# Editing a nanobody against a lacewing odorant binding protein

The target was odorant binding protein 5 from Chrysopinae.

Target sequence: MKNFITLCVIAAAFCIVQNQAKITAEQQKTFKQRSEECKTETKVDPQLIENVKKGEAVSSDDFKAYAICLTKRLQLLNDAGDVNMEKALSLLPAGEDKAAAQKSLEKCQNIKVDELNNTKFLRSLCIYKEFKGIL

Starting nanobody, numbered sequentially along the chain: QVKLQESGGGLVQPGESLTLSCAVSVRIYYFSALGWYRQAPGKQREMVASISRGGSTNYLDSVKGRFTVSRDNTKNTVKLQMNSLKPEDTAIYYCNARYKFDSFRILYWGQGTQVTVSS

Predicted structure:
């Protein structure tokens, strides 16, 4: 009985990958886990993350390392700053317009500034917007 | 990485002038606003002057008519001309750049330069 309930929860998590409601909850769990790992790694102030979610201004020095860490651990951005299109599209909820999402994510790849870590930072913010604030 | 480096601070007498300069390591055209903040001992950091990409300026009321902010996109510099300096202008002055990226507002700060106006 307990193992069957556990299997249904795991199976529901797989259904979430194919179902927008379930995928959204599972995506939040995954993003929360990667966010906690990056908070520990970069020592970002957790309040700053909440302020960014509210649309408040953020100092680049306080947020860049966290943003880059998060997209790297989600396998959305590599060390060269390239967007992993296949991985990014695979993380979208079921029912999303993948062609429209691909076009948006291609804009993220086209962002290029004078310095690689700032390019990775802006690409990370671009990717974050595409996932509708789930990150 | 984006770096802002201030110069031109120092010790001056009341009524004298100083020019602060900020060298920016990337093209400043991409910033929506550039400017100067200051922080006196025991006080909160406050905006002194800002200049938009389009050239519109905004000033703290107490410095209007005495301070002028300008930008040079070719040299990637932001300057603050400070005339008729008063002891009340004593503070650390910080160069600031605001980058508007979609729904995000990203701030870049310099390390600061001290301006001291003797009393």
């Amino acid at each position: 009985m307990k193992n069957f309930i556990t299997l249904c929860v795991i199976a529901a998590a797989f259904c979430i990958v194919q179902n927008q409601a379930k995928i959204t909850a599972e995506q939040q769990k995954t993003f929360k886990q990667r966010s906690e790992e990056c908070k520990t790694e970069t020592k970002v102030d957790p309040q700053l993350i909440e302020n960014v979610k509210k649309g408040e201004a953020v100092s680049s020095d306080d947020f860049k390392a966290y943003a880059i860490c998060l997209t790297k651990r989600l396998q959305l951005l590599n060390d060269a700053g390239d967007v992993n299109m296949e991985k990014a599209l695979s993380l979208l909820p079921a029912g999303e317009d993948k062609a429209a999402a691909q076009k948006s994510l291609e804009k993220c790849q086209n962002i290029k500034v004078d310095e690689l870590n700032n390019t990775k930072f802006l690409r990370s913010l671009c990717i974050y917007k595409e996932f509708k604030g789930i990150l | 990485q984006v770096k802002l480096q201030e110069s031109g601070g120092g010790l001056v007498q009341p009524g004298e002038s100083l020019t602060l300069s900020c060298a920016v390591s990337v093209r400043i055209y991409y910033f929506s606003a550039l400017g100067w903040y200051r922080q006196a001992p025991g006080k909160q950091r406050e905006m002194v002057a800002s200049i938009s990409r389009g050239g519109s300026t905004n000033y703290l009321d107490s410095v209007k008519g005495r301070f002028t902010v300008s930008r040079d996109n070719t040299k990637n510099t932001v300057k603050l001309q400070m005339n008729s300096l008063k002891p009340e202008d004593t503070a650390i002055y910080y160069c600031n750049a605001r980058y508007k990226f979609d729904s995000f507002r990203i701030l870049y700060w310099g390390q600061g330069t001290q301006v001291t106006v003797s009393s």

All structures and effects on binding described here were computed by a prediction model rather than measured.

Mutant 1. D102N and I106P changed the binder's CDR3 loop, where Asp102 formed a salt bridge with target Lys129 and Ile106 rested against target Ser60, Phe121 and Leu125. Predicted binding went down, and the starting design remained the parent. The mutant had no reliable placement. Losing the charge pair or constraining the backbone with proline could each have been responsible.

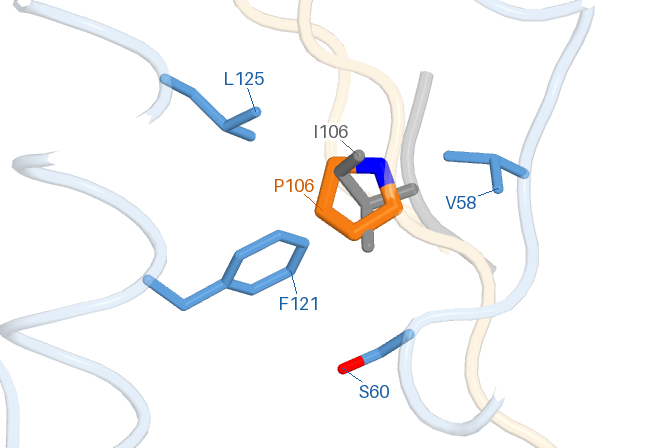
I106P laid onto the parent's pose near target Val58, Ser60, Phe121 and Leu125, with the old side chain gray, the new one orange and target residues blue. Dashes in these pictures mark polar contacts in a single prediction; a bond that most other predictions lack is treated as absent in the text.

Mutant 2. R98M replaced a CDR3 arginine that only grazed target Ala57. With this edit, the binder was predicted to grip the target better, and it became the parent. Met98 made no consistent target contact, so the interface did not explain the gain.

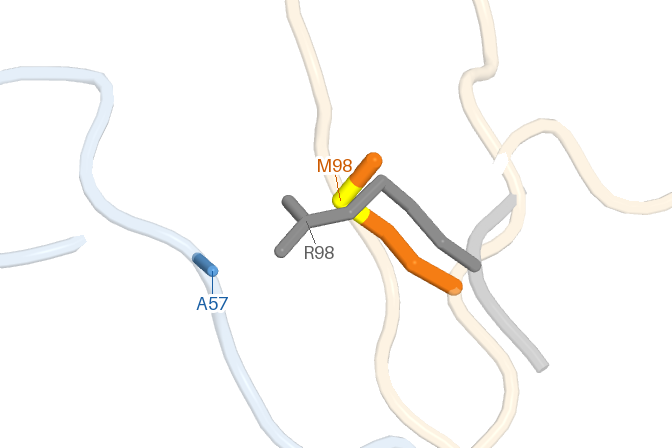
R98M beside target Ala57.

Mutant 3. Y99E, L107I and Y108V all fell in CDR3. Tyr99 touched target Leu122, and Tyr108 touched target Ser60. Leu107 lay against target Ala57 and Val58, with backbone hydrogen bonds to Val58 and Ser60. The variant was a far weaker predicted binder than the parent and lacked a dependable pose. A charge beside a leucine, or branching close to the paired backbone, may have interfered.

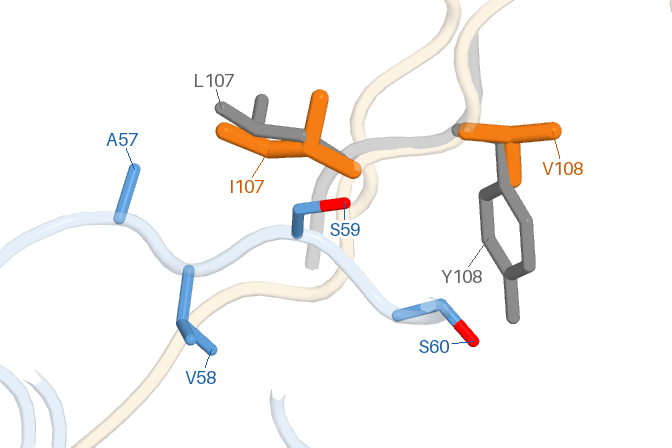
L107I and Y108V laid onto the parent's pose near target Ala57, Val58, Ser59 and Ser60.

Mutant 4. F31I changed a CDR1 residue with no lasting target contact. R105K changed a CDR3 arginine that touched target Ala57 and hydrogen-bonded to the backbones of target Gly55 and Val58. Introducing the pair raised predicted binding greatly, and both were kept. Lys105 retained the Ala57 and Val58 interactions without the Gly55 bond, while Ile31 made no steady contact. Binder Phe104 gained target Leu135, and binder Tyr99 left target Leu122. The loop may have seated better, but neither edit could be credited alone.

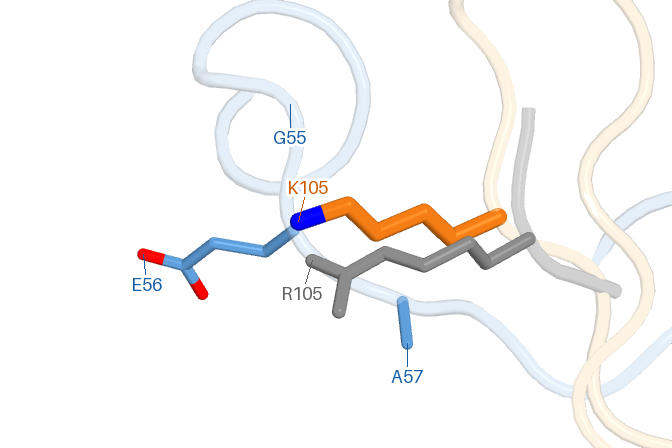
R105K near target Gly55, Glu56 and Ala57.

Mutant 5. F104D replaced the CDR3 ring nestled among target Val52, Leu125, Tyr128 and Leu135. What it did was sharply reduce predicted binding, so the parent stayed. No trustworthy pose emerged. A small, charged aspartate probably could neither fill this hydrophobic pocket nor compensate for leaving water.

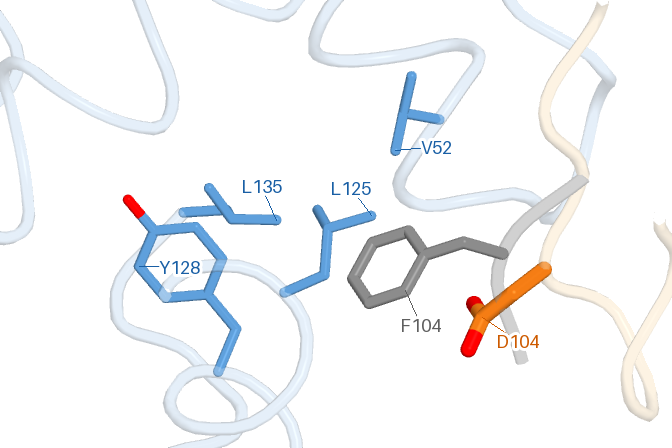
F104D laid onto the parent's pose among target Val52, Leu125, Tyr128 and Leu135.

Mutant 6. K105G removed the side chain of a CDR3 residue that leaned on target Ala57 and paired backbones with target Val58. Predicted binding went down steeply, and the edit was dropped. The model could not place the mutant with confidence. Glycine can still form backbone hydrogen bonds, so lost packing or a floppier loop was the likelier cause.

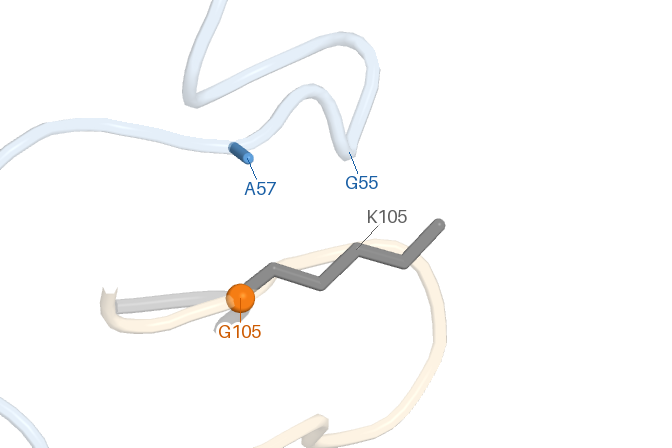
K105G laid onto the parent's pose near target Gly55 and Ala57.

Mutant 7. Y99L, F101M and D102Y came together in CDR3. Tyr99 no longer had a steady partner, Phe101 touched target Ile111, Leu125 and Cys126, and Asp102 lay against target Lys129. With these edits, the binder gripped better in the prediction and became the parent. Leu99 made no stable contact, Met101 met target Leu122 and Leu125, and Tyr102 covered target Leu125, Cys126 and Lys129. Binder Tyr29 also reached target Leu122, and binder Phe104 reached target Phe63. Together, the edits plausibly covered the target helix's nonpolar face more fully.

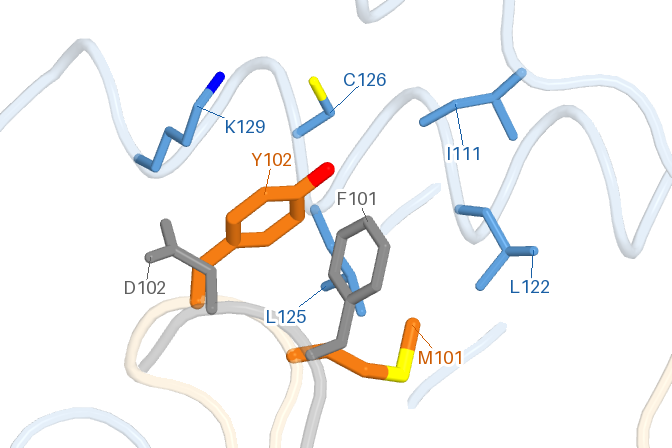
F101M and D102Y near target Ile111, Leu122, Leu125, Cys126 and Lys129.

Mutant 8. Y102F removed the hydroxyl from the CDR3 ring lying on target Leu125, Cys126 and Lys129. The variant was about equal to the parent in predicted binding and was not adopted. Phe102 kept those contacts and added target Ile111, while binder Phe104 lost target Phe63. The hydroxyl appeared dispensable.

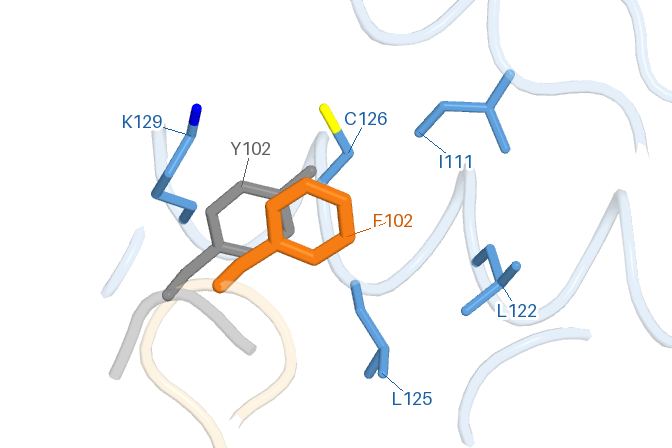
Y102F near target Ile111, Leu122, Leu125, Cys126 and Lys129.

Mutant 9. L107P altered the CDR3 leucine that touched target Ala57 and Val58 and paired with the backbones of Val58 and Ser60. Introducing it lowered predicted binding drastically, and the parent stood. The pose was uncertain. Proline has no amide hydrogen to donate, which likely broke this strand-like pairing.

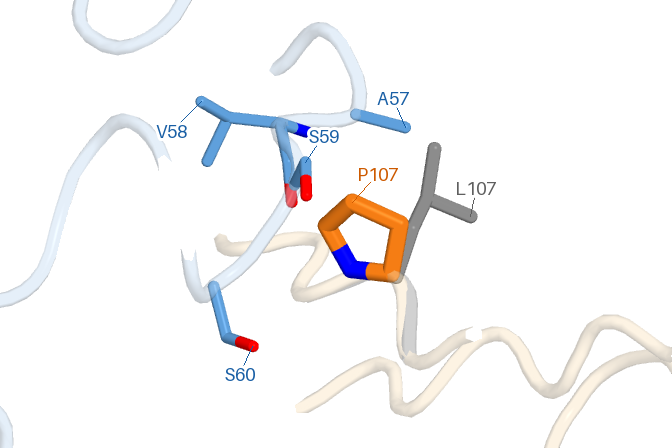
L107P laid onto the parent's pose near target Ala57, Val58, Ser59 and Ser60.

Mutant 10. Y29F and Y102F removed hydroxyls from CDR1 Tyr29, which touched target Leu122, and CDR3 Tyr102, which touched target Leu125, Cys126 and Lys129. What they did was leave predicted binding about as it was, so the parent was retained. Phe29 still met Leu122, and the other contacts shifted as in mutant 8. Both positions seemed to work through their rings.

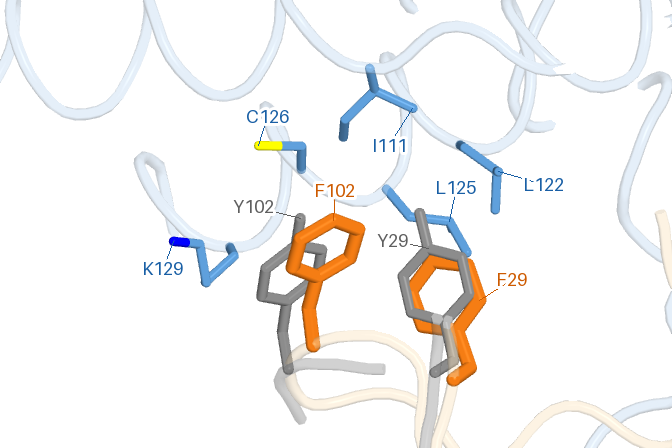
Y29F and Y102F near target Ile111, Leu122, Leu125, Cys126 and Lys129.

Mutant 11. I106T changed the CDR3 isoleucine set against target Ser60, Phe121 and Leu125. Predicted binding fell a long way, and the edit was discarded. No convincing pose was found. Threonine shares isoleucine's branching but is smaller and polar, suggesting that this spot needed well-fitted nonpolar bulk.

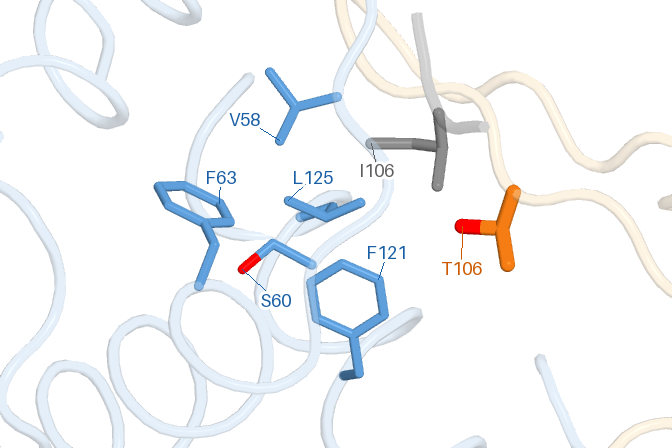
I106T near target Val58, Ser60, Phe63, Phe121 and Leu125.

Mutant 12. Y102N, L107V and Y108N shrank CDR3 side chains. Tyr102 covered target Leu125, Cys126 and Lys129, Leu107 ran along target Ala57, Val58 and Ser60, and Tyr108 touched that serine. With these edits, the modelled grip was far worse, and the parent stayed. The binder shifted: Asn102 kept only Lys129, Val107 lost its Val58 packing and Ser60 backbone bond, and binder Tyr29 left target Leu122. New hydrogen bonds, from Asn108 to Ser60 and from binder Gln1 to target Asn118, apparently could not offset these losses.

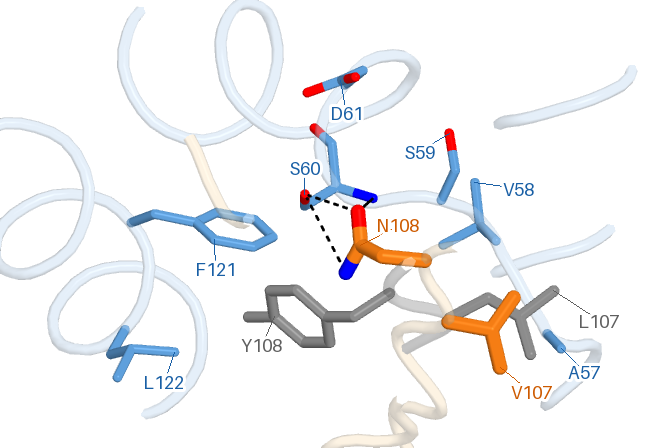
L107V and Y108N near target Ala57, Val58, Ser60 and Phe121.

Mutant 13. Y29L, F104K and I106Y spanned CDR1 and CDR3. Tyr29 touched target Leu122, Phe104 sat among target Val52, Phe63, Leu125, Tyr128 and Leu135, and Ile106 met target Ser60, Phe121 and Leu125. The variant was predicted to be much weaker than the parent and could not be placed reliably. A buried charge at 104 or crowding at 106 could have been to blame.

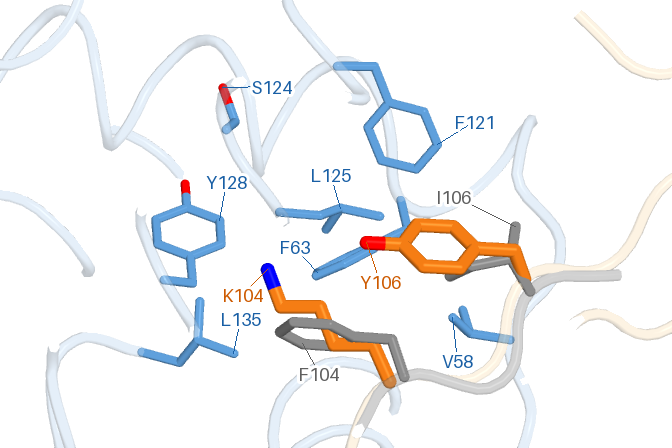
F104K and I106Y laid onto the parent's pose near target Phe63, Phe121, Leu125, Tyr128 and Leu135.

Mutant 14. M101I, Y102F and L107D changed CDR3. Met101 touched target Leu122 and Leu125, Tyr102 touched target Leu125, Cys126 and Lys129, and Leu107 lay along target Ala57, Val58 and Ser60. Introducing them cut predicted binding severely, and none was kept. The pose was unresolved. Since Y102F alone had been neutral, suspicion fell on the stiffer Ile101 or the charged Asp107.

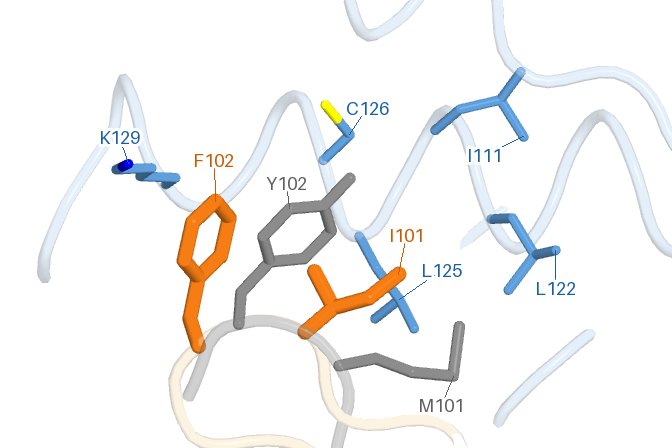
M101I and Y102F near target Ile111, Leu122, Leu125, Cys126 and Lys129.

Mutant 15. F104L and L107F exchanged residue types between CDR3 Phe104, in the pocket around target Leu125 and Tyr128, and Leu107, against target Ala57 and Val58. What the swap did was greatly reduce predicted binding, leaving the parent in place. No credible pose resulted. Both residues stayed hydrophobic, so shape probably mattered: leucine may have underfilled the pocket, or phenylalanine crowded the target loop.

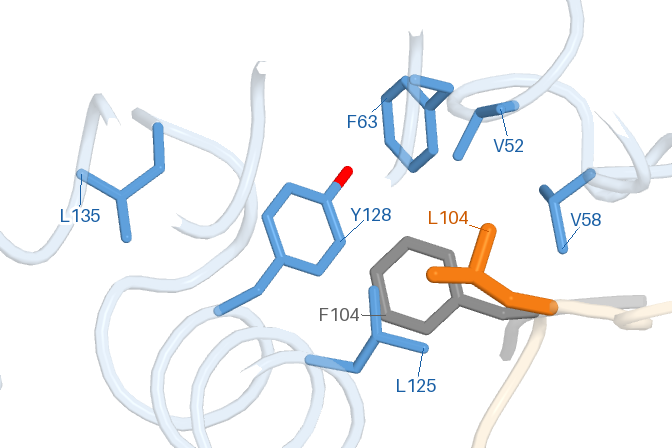
F104L among target Val52, Val58, Phe63, Leu125, Tyr128 and Leu135.

Mutant 16. Y29F, Y102V and Y108I replaced tyrosines. CDR1 Tyr29 touched target Leu122, CDR3 Tyr102 touched target Leu125, Cys126 and Lys129, and CDR3 Tyr108 touched target Ser60. Predicted binding went down, and the parent was kept. In a shifted pose, Phe29 spread over target Ile111, Leu122, Leu125 and Cys126, and binder Val2 and Ile28 gained contacts. However, Val102 moved to target Lys132, Ile108 merely brushed Ser60, binder Met101 left Leu122, and binder Phe104 lost target Leu125 and Tyr128. The extra CDR1 packing seemingly did not repay the displacement of CDR3.

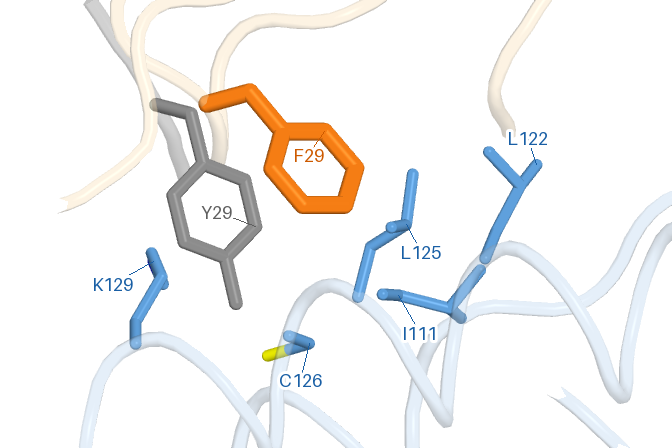
Y29F, with the parent laid onto the new pose, near target Ile111, Leu122, Leu125, Cys126 and Lys129.

The best design was mutant 7, carrying F31I, R98M, Y99L, F101M, D102Y and R105K. It was predicted to bind far better than the starting nanobody, with moderate confidence in its interface.

Final sequence: QVKLQESGGGLVQPGESLTLSCAVSVRIYYISALGWYRQAPGKQREMVASISRGGSTNYLDSVKGRFTVSRDNTKNTVKLQMNSLKPEDTAIYYCNAMLKMYSFKILYWGQGTQVTVSS

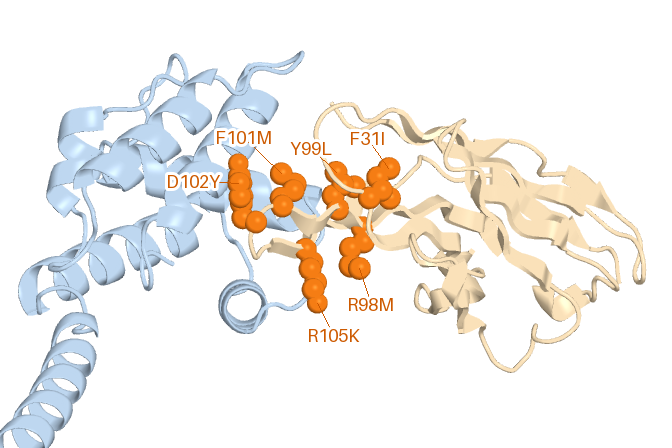
The final complex, with the target pale blue, the binder pale orange and side chains that differ from the start as orange spheres.

For this target, the predictions favored a CDR3 that combined hydrophobic packing with backbone pairing. Binder Phe104 filled the pocket of target Val52, Phe63, Leu125, Tyr128 and Leu135, and binder Ile106 fitted against target Phe121 and Leu125. Binder Lys105 and Leu107 paired with the target backbone, at Val58 for both and at Ser60 for Leu107, while binder Tyr108 rested on Ser60. Along the target helix from Leu122 to Lys129, the favored binder had methionine at 101 and aromatic rings at 29 and 102, either tyrosine or phenylalanine.

The predictions argued against aspartate at binder position 104, glycine at 105, threonine at 106 and proline at 107. Combinations that replaced Phe104, Leu107 or Tyr108 also fared poorly, even with other hydrophobic residues, although individual blame there remained uncertain.